User: The target is an ABM domain-containing protein from Glomerellales, possibly one domain of a longer chain, and the binder is a nanobody. I'd like to learn what makes a design better here.
Target sequence: MGTDQIDLVAIITPKKGQTERFLSLFAACAAHAEKSEPGTLRYRIHRGKRDETSGAEELVVCETYENAAALQTHLAGAHVKAMVGEIEAGTLTENVKVIHVTPGAGYERARF
Starting nanobody sequence: QVQLVETGGGSVQAGDSLTLSCAASERLSWSYILGWYRQVPGKEREPVAALNGQGKVLNYADSVEGRFTISRDNAKNTMYLRMSSLKPEDTAVYYCAAKNMYDPSDEYAYWGQGTQVTVSS

Predicted complex (target, then binder):
């Protein structure tokens, strides 16, 4: 693994009815990062299954940056700032949790 | 450079209430986790309570749960710790602290100077 690499997982609890809007805002961030942020090495979102008891739906974002500067470049981007603006307005999410991760165990199988 | 300043400390009797305030020198964005810590002389600082940038409470220490309430007022750029049913063992210097959840160190980077709370029997 890279010595300066930053890996994190974000767990997003959208406000009721806001899942598709969050995914749309995230997709804009991802499209920009793919084209213009070579230091953003992974930027993927997964939908968690809806909790049948509470109705809660969580989204899991996996992010990898080659170093702290790459992370700061990503956070400064206009699309990220737009999404953050809605988070700060209190209209998009109930909660955002960020977990810094390092490898624990397991494997990833190469394809082809 | 962010500066944090605690106010509201003082001497009270057991069973009293007291509210601490923590003012930040600049607006802290949604990505900042804010916390209260306390320290009895000769002991390490211990966590008391924390909340995230959206105002969600992350934890309370077991010894204060049900008695203390952490909150923030984004318009005033201020965090609060409302302490009720105070006990002599709550006597300590109380510090507010901030960390950015995107900081890879995952350490509180900013600390206030502390405010004394003394609870007499």
């Amino acid at each position: 693994m890279g010595t300066d690499q930053i890996d994190l997982v974000a767990i997003i609890t959208p406000k009721k009815g806001q899942t598709e809007r969050f995914l749309s805002l995230f997709a804009a961030c991802a499209a920009h990062a793919e084209k213009s942020e070579p230091g953003t090495l992974r930027y993927r979102i997964h939908r968690g299954k809806r909790d049948e008891t509470s109705g809660a739906e969580e989204l899991v974002v996996c992010e990898t940056y080659e170093n702290a500067a790459a992370l700061q470049t990503h956070l400064a981007g206009a699309h990220v700032k737009a999404m953050v603006g809605e988070i700060e307005a209190g209209t998009l999410t109930e909660n955002v949790k960020v977990i810094h991760v390092t490898p624990g165990a397991g494997y990833e199988r190469a394809r082809f | 450079q962010v500066q944090l300043v605690e106010t509201g400390g003082g001497s009270v009797q057991a069973g009293d209430s007291l509210t601490l305030s923590c003012a930040a020198s600049e607006r802290l964005s949604w990505s900042y986790i804010l916390g209260w810590y306390r320290q009895v002389p000769g002991k390490e600082r211990e966590p008391v309570a924390a909340l995230n940038g959206q105002g969600k409470v992350l934890n309370y220490a077991d010894s204060v749960e049900g008695r203390f309430t952490i909150s923030r007022d984004n318009a005033k750029n201020t965090m609060y710790l409302r302490m009720s049913s105070l006990k002599p063992e709550d006597t300590a210097v109380y510090y507010c602290a901030a960390k950015n959840m995107y900081d890879p160190s995952d350490e509180y980077a900013y600390w206030g100077q502390g405010t004394q709370v003394t609870v007499s029997s």
Where does the nanobody sit?

Reply: First, a caution: the structures and the binding outcomes here are all computed predictions, and nothing has been measured. Residues are numbered straight along each chain, not by an antibody scheme.

In the model, the nanobody covers a largely greasy patch of the target, made of helix residues Leu71, Leu75, Val84 and Ile87 and strand residues Ile6, Leu8, Val96 and Val98. Around it lie polar groups: Glu88, Thr93, Glu94, Asn95 and His100.

All three binder loops take part. In CDR1, Arg27 forms a salt bridge with target Glu88, while Trp30 covers Val84, Ile87, Glu88 and Val96 and hydrogen-bonds to Glu88 through its backbone. In CDR2, Asn52 hydrogen-bonds to Asn95, Gln54 touches Ile87 and hydrogen-bonds to Thr93, and Lys56 rests against Asn95. In CDR3, Met101 meets Val98 and its backbone bonds to His100, Tyr102 fills a pocket of Leu8, Leu71, Leu75 and Val98, and Pro104 touches His100.

User: Take that starting design as the parent. If I introduce Tyr102→Arg in CDR3, does binding go down?

Reply: Yes, it is predicted to drop, and by a lot. Tyr102 sits among Leu8, Leu71, Leu75 and Val98, and with Arg there the model no longer places the binder reliably. The likely reason is charge: a positive side chain is poorly suited to a pocket of greasy ones. The parent stays as it was.

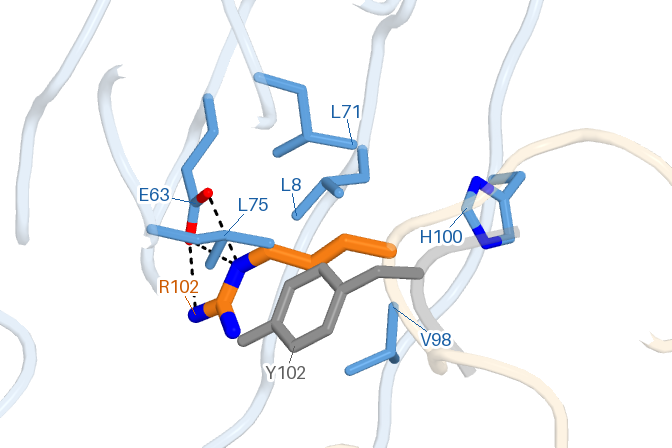
Tyr102→Arg near target Leu8, Leu71, Leu75 and Val98, with the old side chain in gray, the new one in orange and the target's residues in blue. In every panel, a dashed line is a polar contact in that particular model; some don't hold up in repeat predictions, and the text doesn't count them.

User: What would you expect if Ser29→Tyr and Trp30→Val, neighbours in CDR1, were applied together to the parent?

Reply: Expect much weaker binding, probably. In the parent, Ser29 only grazes Glu88, while Trp30 spans Val84, Ile87, Glu88 and Val96. The double mutant has no dependable predicted pose. Val is greasy but far smaller than Trp, so lost coverage is a plausible cause, though the pair can't be separated. The parent is unchanged.

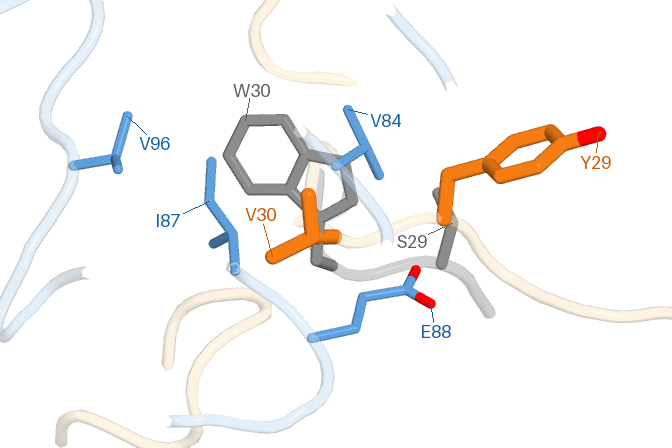
Ser29→Tyr and Trp30→Val, shown with target Val84, Ile87, Glu88 and Val96.

User: Does Ser29→His combined with Pro104→Glu weaken or strengthen binding to the target?

Reply: It weakens it, by prediction: a plain loss, though the binder still docks. His29 gains a hydrogen bond to Glu88, but Glu104 touches Ile6 where Pro104 had touched His100. Losing the His100 contact may outweigh the new bond, although two changes made together leave that open. The parent carries on without either.

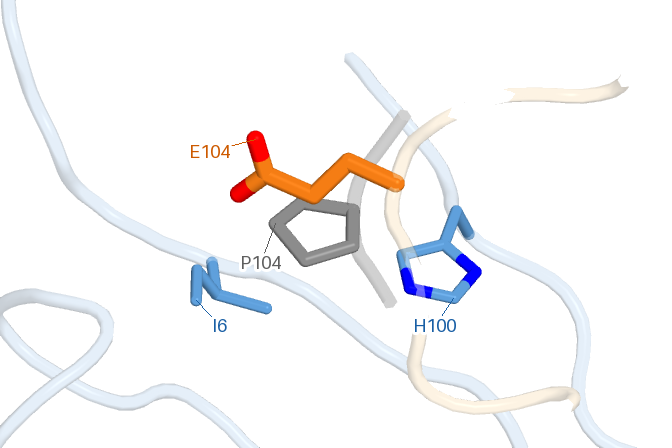
Pro104→Glu in CDR3, with target Ile6 and His100.

User: If we make Asn52→Lys in CDR2 and Tyr102→Leu in CDR3, do we lose affinity?

Reply: Yes, predicted affinity falls a long way. Asn52 had a hydrogen bond to Asn95, and Tyr102 had its greasy pocket; the double mutant keeps no pose worth trusting. Leu suits greasy surroundings but lacks Tyr's aromatic ring, and Lys brings a charge where a neutral side chain had been. Either could be responsible. The parent remains.

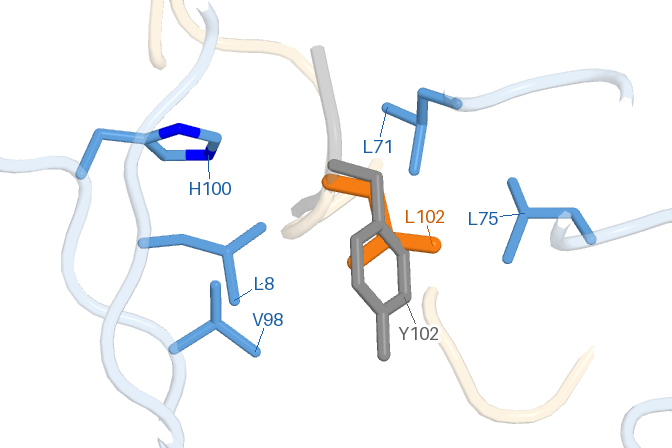
Tyr102→Leu beside target Leu8, Leu71, Leu75, Val98 and His100.

User: Characterise the binding outcome of Trp30→Asn, made alone.

Reply: Badly impaired binding, as predicted. This single change is enough to cost the model its confident placement, so the loss belongs to position 30. Trp30 had lain across Val84, Ile87 and Val96; Asn is small and polar, and probably can't replace that greasy cover. The parent keeps Trp30.

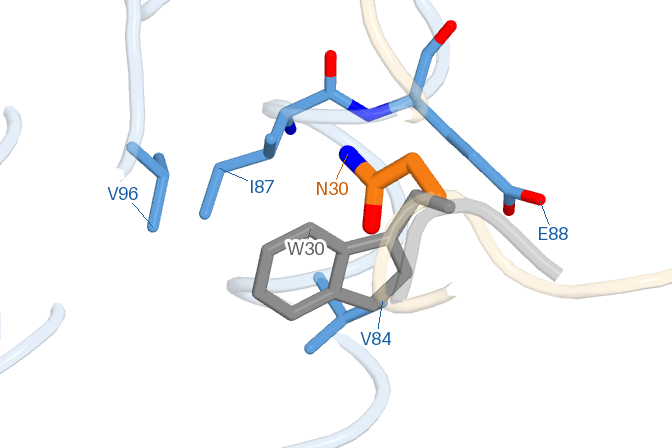
Trp30→Asn, facing target Val84, Ile87, Glu88 and Val96.

User: Now two CDR3 neighbours. If I introduce Met101→Phe and Tyr102→Phe, does binding go down?

Reply: No, it is predicted to hold about steady. Phe101 keeps both the Val98 contact and the backbone hydrogen bond to His100. Phe102 still reaches Leu8, Leu71 and Leu75, but gives up Val98. Since Phe is Tyr without the hydroxyl, the aromatic ring appears to matter more at 102 than the polar group does. With no gain, the parent stays.

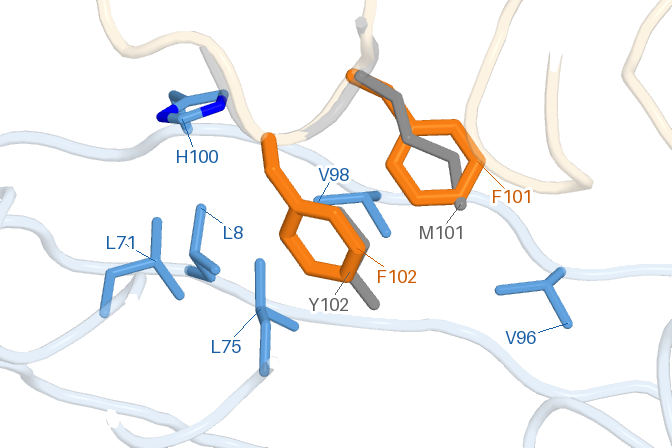
Met101→Phe and Tyr102→Phe, with target Leu8, Leu71, Leu75, Val96, Val98 and His100.

User: What would you expect if Ser29→Gly and Pro104→Lys were applied to the parent?

Reply: Expect roughly unchanged binding, on the prediction. Gly29 grazes Glu88 much as Ser29 did. Lys104 keeps the His100 contact, adds Ile6, and hydrogen-bonds through its side chain to the backbone of Thr3; Tyr102 also gains a backbone bond to His100. Why these extra contacts bring no benefit isn't evident from the model. The parent is retained.

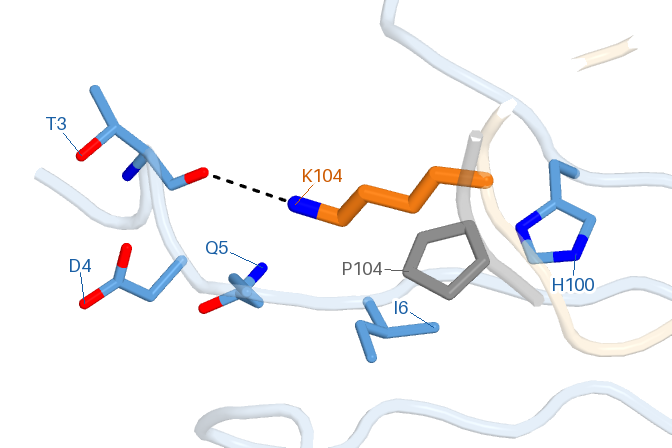
Pro104→Lys reaching toward target Thr3, Asp4, Gln5, Ile6 and His100.

User: Does the pair Trp30→Gln and Tyr102→His weaken or strengthen binding?

Reply: It weakens it severely, by prediction. The changes strike the two large aromatic residues of the interface, one over Val84, Ile87 and Val96, the other among Leu8, Leu71, Leu75 and Val98. No credible pose survives. Both replacements are more polar, which probably suits neither greasy surface, but the damage can't be divided between them. The parent holds.

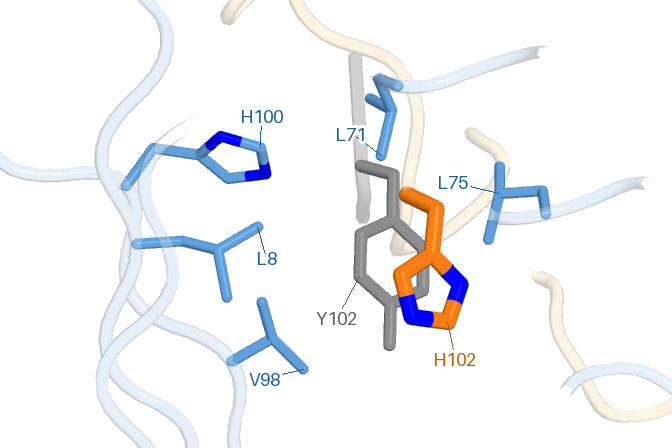
Tyr102→His, with target Leu8, Leu71, Leu75, Val98 and His100.

User: If we make Ser29→Val and Trp30→Gly, do we lose affinity?

Reply: Yes, a large predicted loss. Val29 replaces a residue with little contact, whereas Gly30 removes the whole side chain that had covered Val84, Ile87 and Val96. The binder's placement becomes unreliable. The missing bulk at 30 is the likelier culprit, though Val29 isn't cleared. The parent doesn't change.

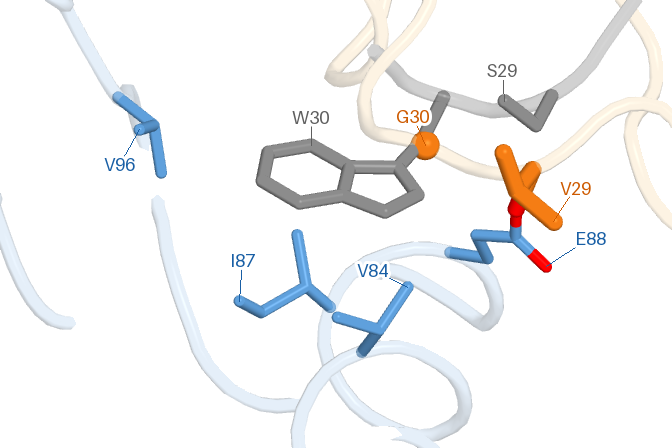
Ser29→Val and Trp30→Gly, by target Val84, Ile87, Glu88 and Val96.

User: Characterise the binding outcome of Asn52→Arg with Pro104→Ile.

Reply: Strongly impaired binding, in the prediction. Asn52's hydrogen bond to Asn95 and Pro104's contact with His100 both belong to a pose that can no longer be trusted. Arg is larger than Asn and charged, so it may fit poorly at 52, but Ile104 could share the blame. Neither mutation enters the parent.

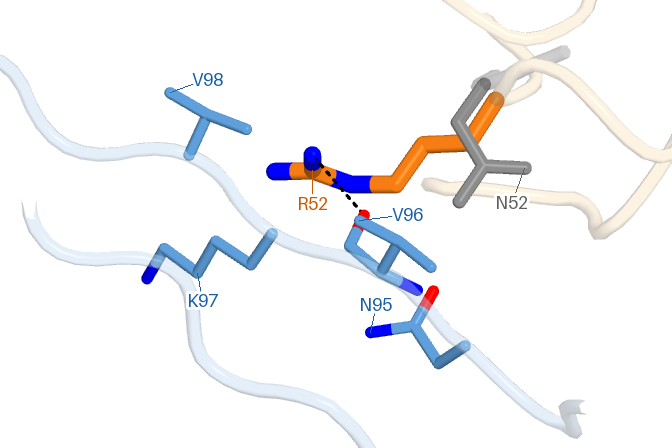
Asn52→Arg in CDR2, with target Asn95, Val96, Lys97 and Val98.

User: Staying in CDR2, if I introduce Gln54→Arg and Lys56→Val, does binding go down?

Reply: Yes, the predicted drop is large. Gln54 had touched Ile87 and hydrogen-bonded to Thr93, and Lys56 had rested on Asn95; the model can't place the double mutant with confidence. Arg is bulkier than Gln and carries a charge, which may disturb the fit, but this pair doesn't show which change does the harm. The parent keeps Gln54 and Lys56.

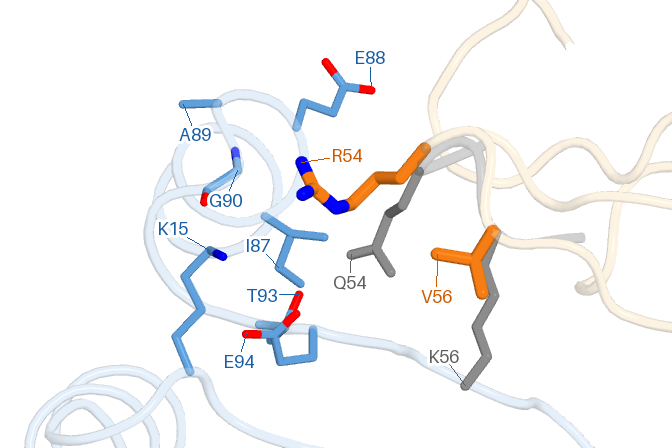
Gln54→Arg and Lys56→Val, around target Lys15, Ile87, Glu88, Ala89, Gly90, Thr93 and Glu94.

User: What would you expect if Gln54→His alone were applied to the parent?

Reply: Expect stronger binding, probably: a plain predicted improvement. His54 keeps the hydrogen bond to Thr93 and trades Ile87 for Glu94, Asn95 and Val96. Elsewhere, Met101 gains Val96, while Tyr102 gives up Leu71 and Leu75. The His ring likely offers a surface that is useful against this strand while staying polar enough for Thr93. Being a single change, it earns the credit, and the parent now carries His54.

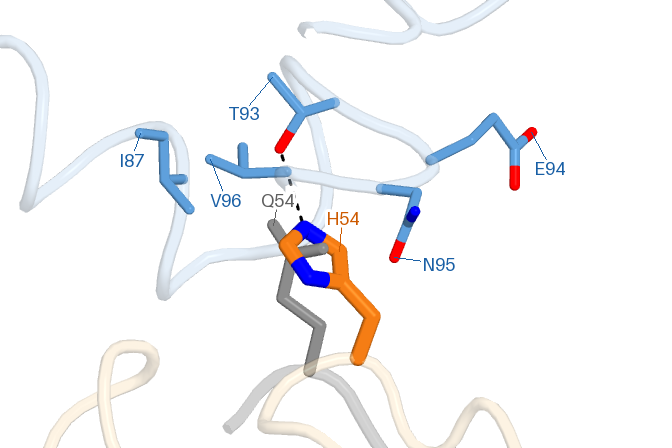
Gln54→His, with target Ile87, Thr93, Glu94, Asn95 and Val96.

User: With His54 in the parent, does Asn52→Glu weaken or strengthen binding?

Reply: It weakens it greatly, by prediction. Asn52 hydrogen-bonds to target Asn95, and swapping in Glu alone leaves no reliable pose. Glu is similar in shape but longer and negatively charged, so the added charge is a reasonable suspect. Asn52 stays in the parent.

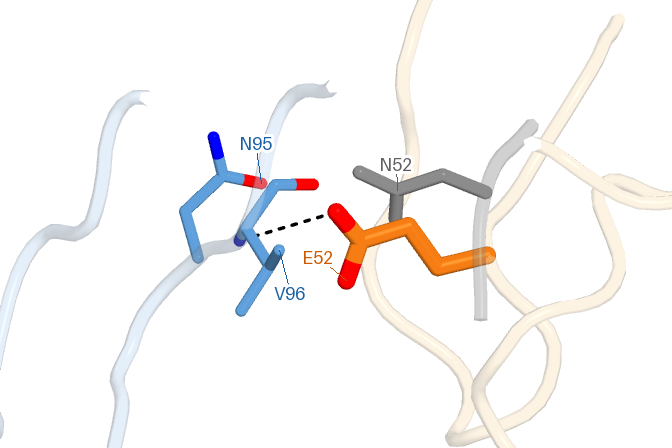
Asn52→Glu, opposite target Asn95 and Val96.

User: If we make Trp30→Tyr and His54→Arg, do we lose affinity?

Reply: Yes, predicted affinity falls heavily, even though the binder is still placed. Tyr30 reproduces every listed Trp30 contact: Val84, Ile87, Glu88 and Val96, plus the backbone bond to Glu88. Arg54 instead loses Thr93, Glu94, Asn95 and Val96, keeping only a side-chain hydrogen bond to the backbone of Ile87. New contacts from Asp103 to His100 and from Pro104 to Ile6 don't make up for it. Suspicion falls on Arg54, and the parent stays put.

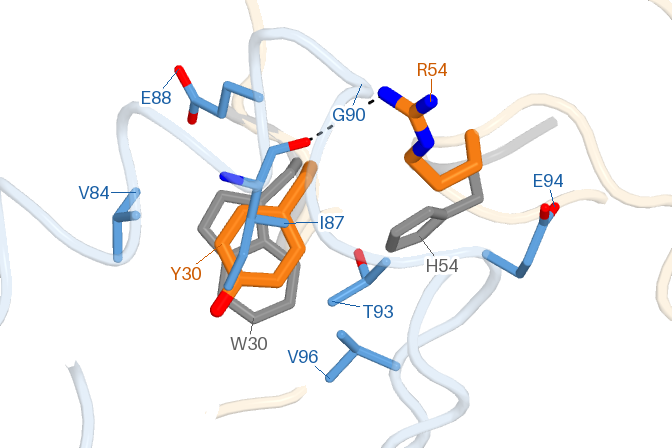
Trp30→Tyr and His54→Arg, with target Val84, Ile87, Glu88, Gly90, Thr93, Glu94 and Val96.

User: Then characterise the binding outcome of His54→Arg by itself.

Reply: Severely impaired binding, as modelled. With Trp30 left in place, Arg54 is enough on its own to undo the confident pose. His54 had served Thr93, Glu94, Asn95 and Val96 together; the longer, charged Arg probably can't sit as closely there. The parent keeps His54.

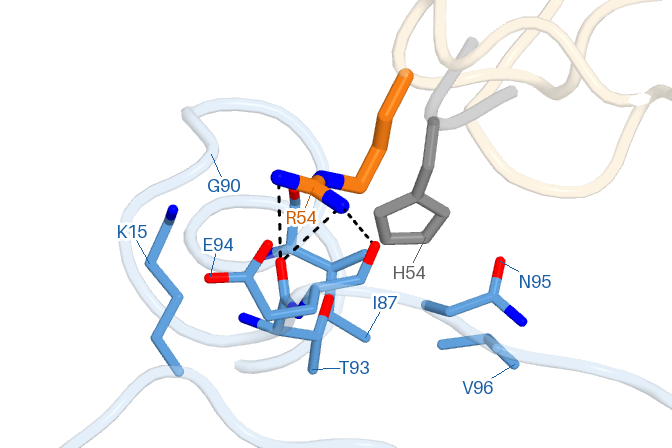
His54→Arg, near target Lys15, Ile87, Gly90, Thr93, Glu94, Asn95 and Val96.

User: Back in CDR3, if I introduce Tyr102→Asn, does binding go down?

Reply: Yes, it is predicted to drop sharply. In this parent Tyr102 touches Leu8 and Val98, and Asn alone in its place leaves the binder without a dependable position. Asn is smaller, polar and has no ring, so it is likely a poor filler between greasy residues. The parent is unaltered.

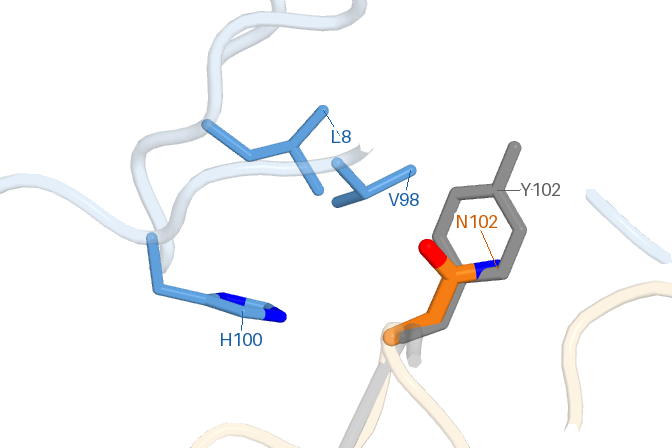
Tyr102→Asn laid onto the parent's pose, with target Leu8, Val98 and His100.

User: What would you expect if Trp30→Lys and Tyr102→Phe were applied together?

Reply: Expect far weaker binding, likely. Lys30 touches Glu88 and Gly90 but abandons Val84, Ile87 and Val96. Phe102 meets Leu75, Val84 and Val98. Ser29 and Ser31 gain hydrogen bonds to Glu88, yet Met101 and Pro104 lose their links to His100. Lys can pair with acidic Glu88, but probably can't replace the greasy cover. The two effects aren't isolated, and the parent remains.

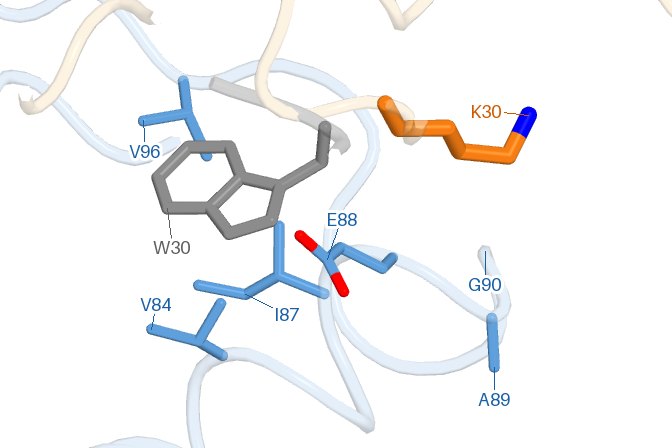
Trp30→Lys, with target Val84, Ile87, Glu88, Ala89, Gly90 and Val96.

User: Does Trp30→Tyr with Lys56→Val weaken or strengthen binding?

Reply: It strengthens it, by prediction, and plainly. Tyr30 again keeps all of Trp30's listed contacts. Val56 rests properly against Asn95, which Lys56 only skimmed in this parent, and Pro104 adds Ile6. A neutral, compact side chain may simply sit better at 56, but the two mutations share the credit. Both join His54 in the parent.

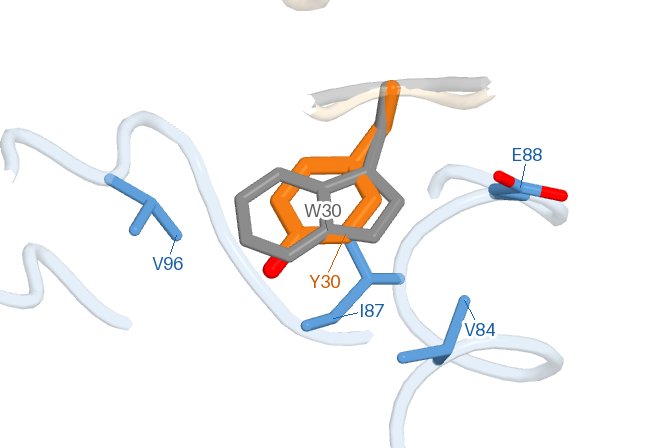
Trp30→Tyr, over target Val84, Ile87, Glu88 and Val96.

User: From that parent, if we make Tyr30→Ile and Asn52→Ser, do we lose affinity?

Reply: Yes, a large predicted loss. Tyr30's broad contact and Asn52's hydrogen bond to Asn95 both sit in a pose the model no longer supports. Ile is greasy but has no aromatic ring, and Ser is shorter than Asn; either could be the cause. The parent keeps Tyr30 and Asn52.

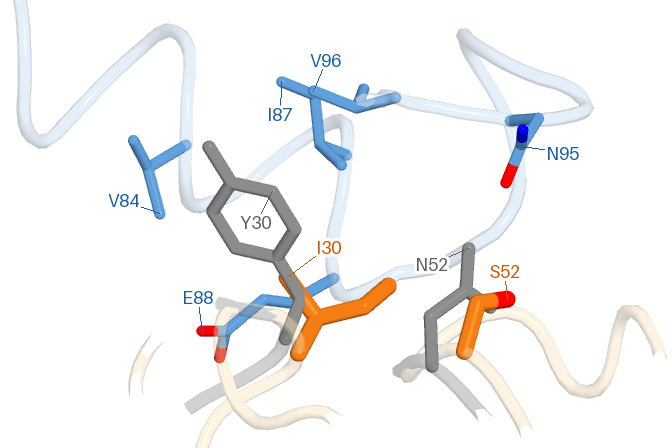
Tyr30→Ile and Asn52→Ser, with target Val84, Ile87, Glu88, Asn95 and Val96.

User: Which design comes out best?

Reply: The one carrying Trp30→Tyr, Gln54→His and Lys56→Val. It is predicted to bind far better than the starting design, with moderate confidence in its interface.
Final nanobody sequence: QVQLVETGGGSVQAGDSLTLSCAASERLSYSYILGWYRQVPGKEREPVAALNGHGVVLNYADSVEGRFTISRDNAKNTMYLRMSSLKPEDTAVYYCAAKNMYDPSDEYAYWGQGTQVTVSS

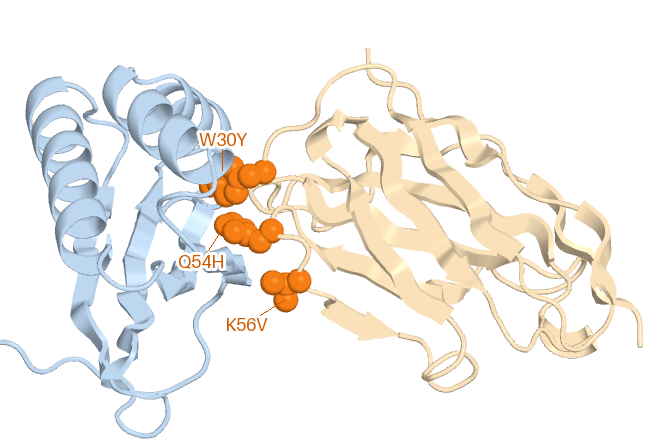
The whole final complex, with the target in pale blue, the nanobody in pale orange, and the side chains that differ from the start as orange spheres.

User: So what does this target want from a binder?

Reply: The predictions favor aromatic cover on the greasy patch, with neutral or mildly polar groups along its edge.

At 30, they favor a large aromatic residue over Val84, Ile87 and Val96. Trp and Tyr both keep those contacts, while every non-aromatic replacement comes with a heavy loss; only Asn was tested there alone. At 102, an aromatic ring again looks best: Tyr works, and Phe is tolerated alongside Phe101. Arg and Asn each fail alone; Leu and His fail only in company.

At 52, keep Asn for its bond to Asn95. Glu fails by itself, and Lys, Arg and Ser all appear in failing pairs. At 54, His is the clearest gain, reaching Thr93, Glu94, Asn95 and Val96, and Arg is the clearest thing to avoid. At 56, Val is promising beside Tyr30, though its own share is unknown.

At 104, holding on to His100 seems worthwhile: Pro and Lys do so, while Glu loses it in a weaker pair. Position 101 accepts Met or, with Phe102, Phe. Position 29 was never changed alone, so it teaches little. Arg27's salt bridge with Glu88 was never varied; keeping it is sensible, but its value is untested even in the predictions.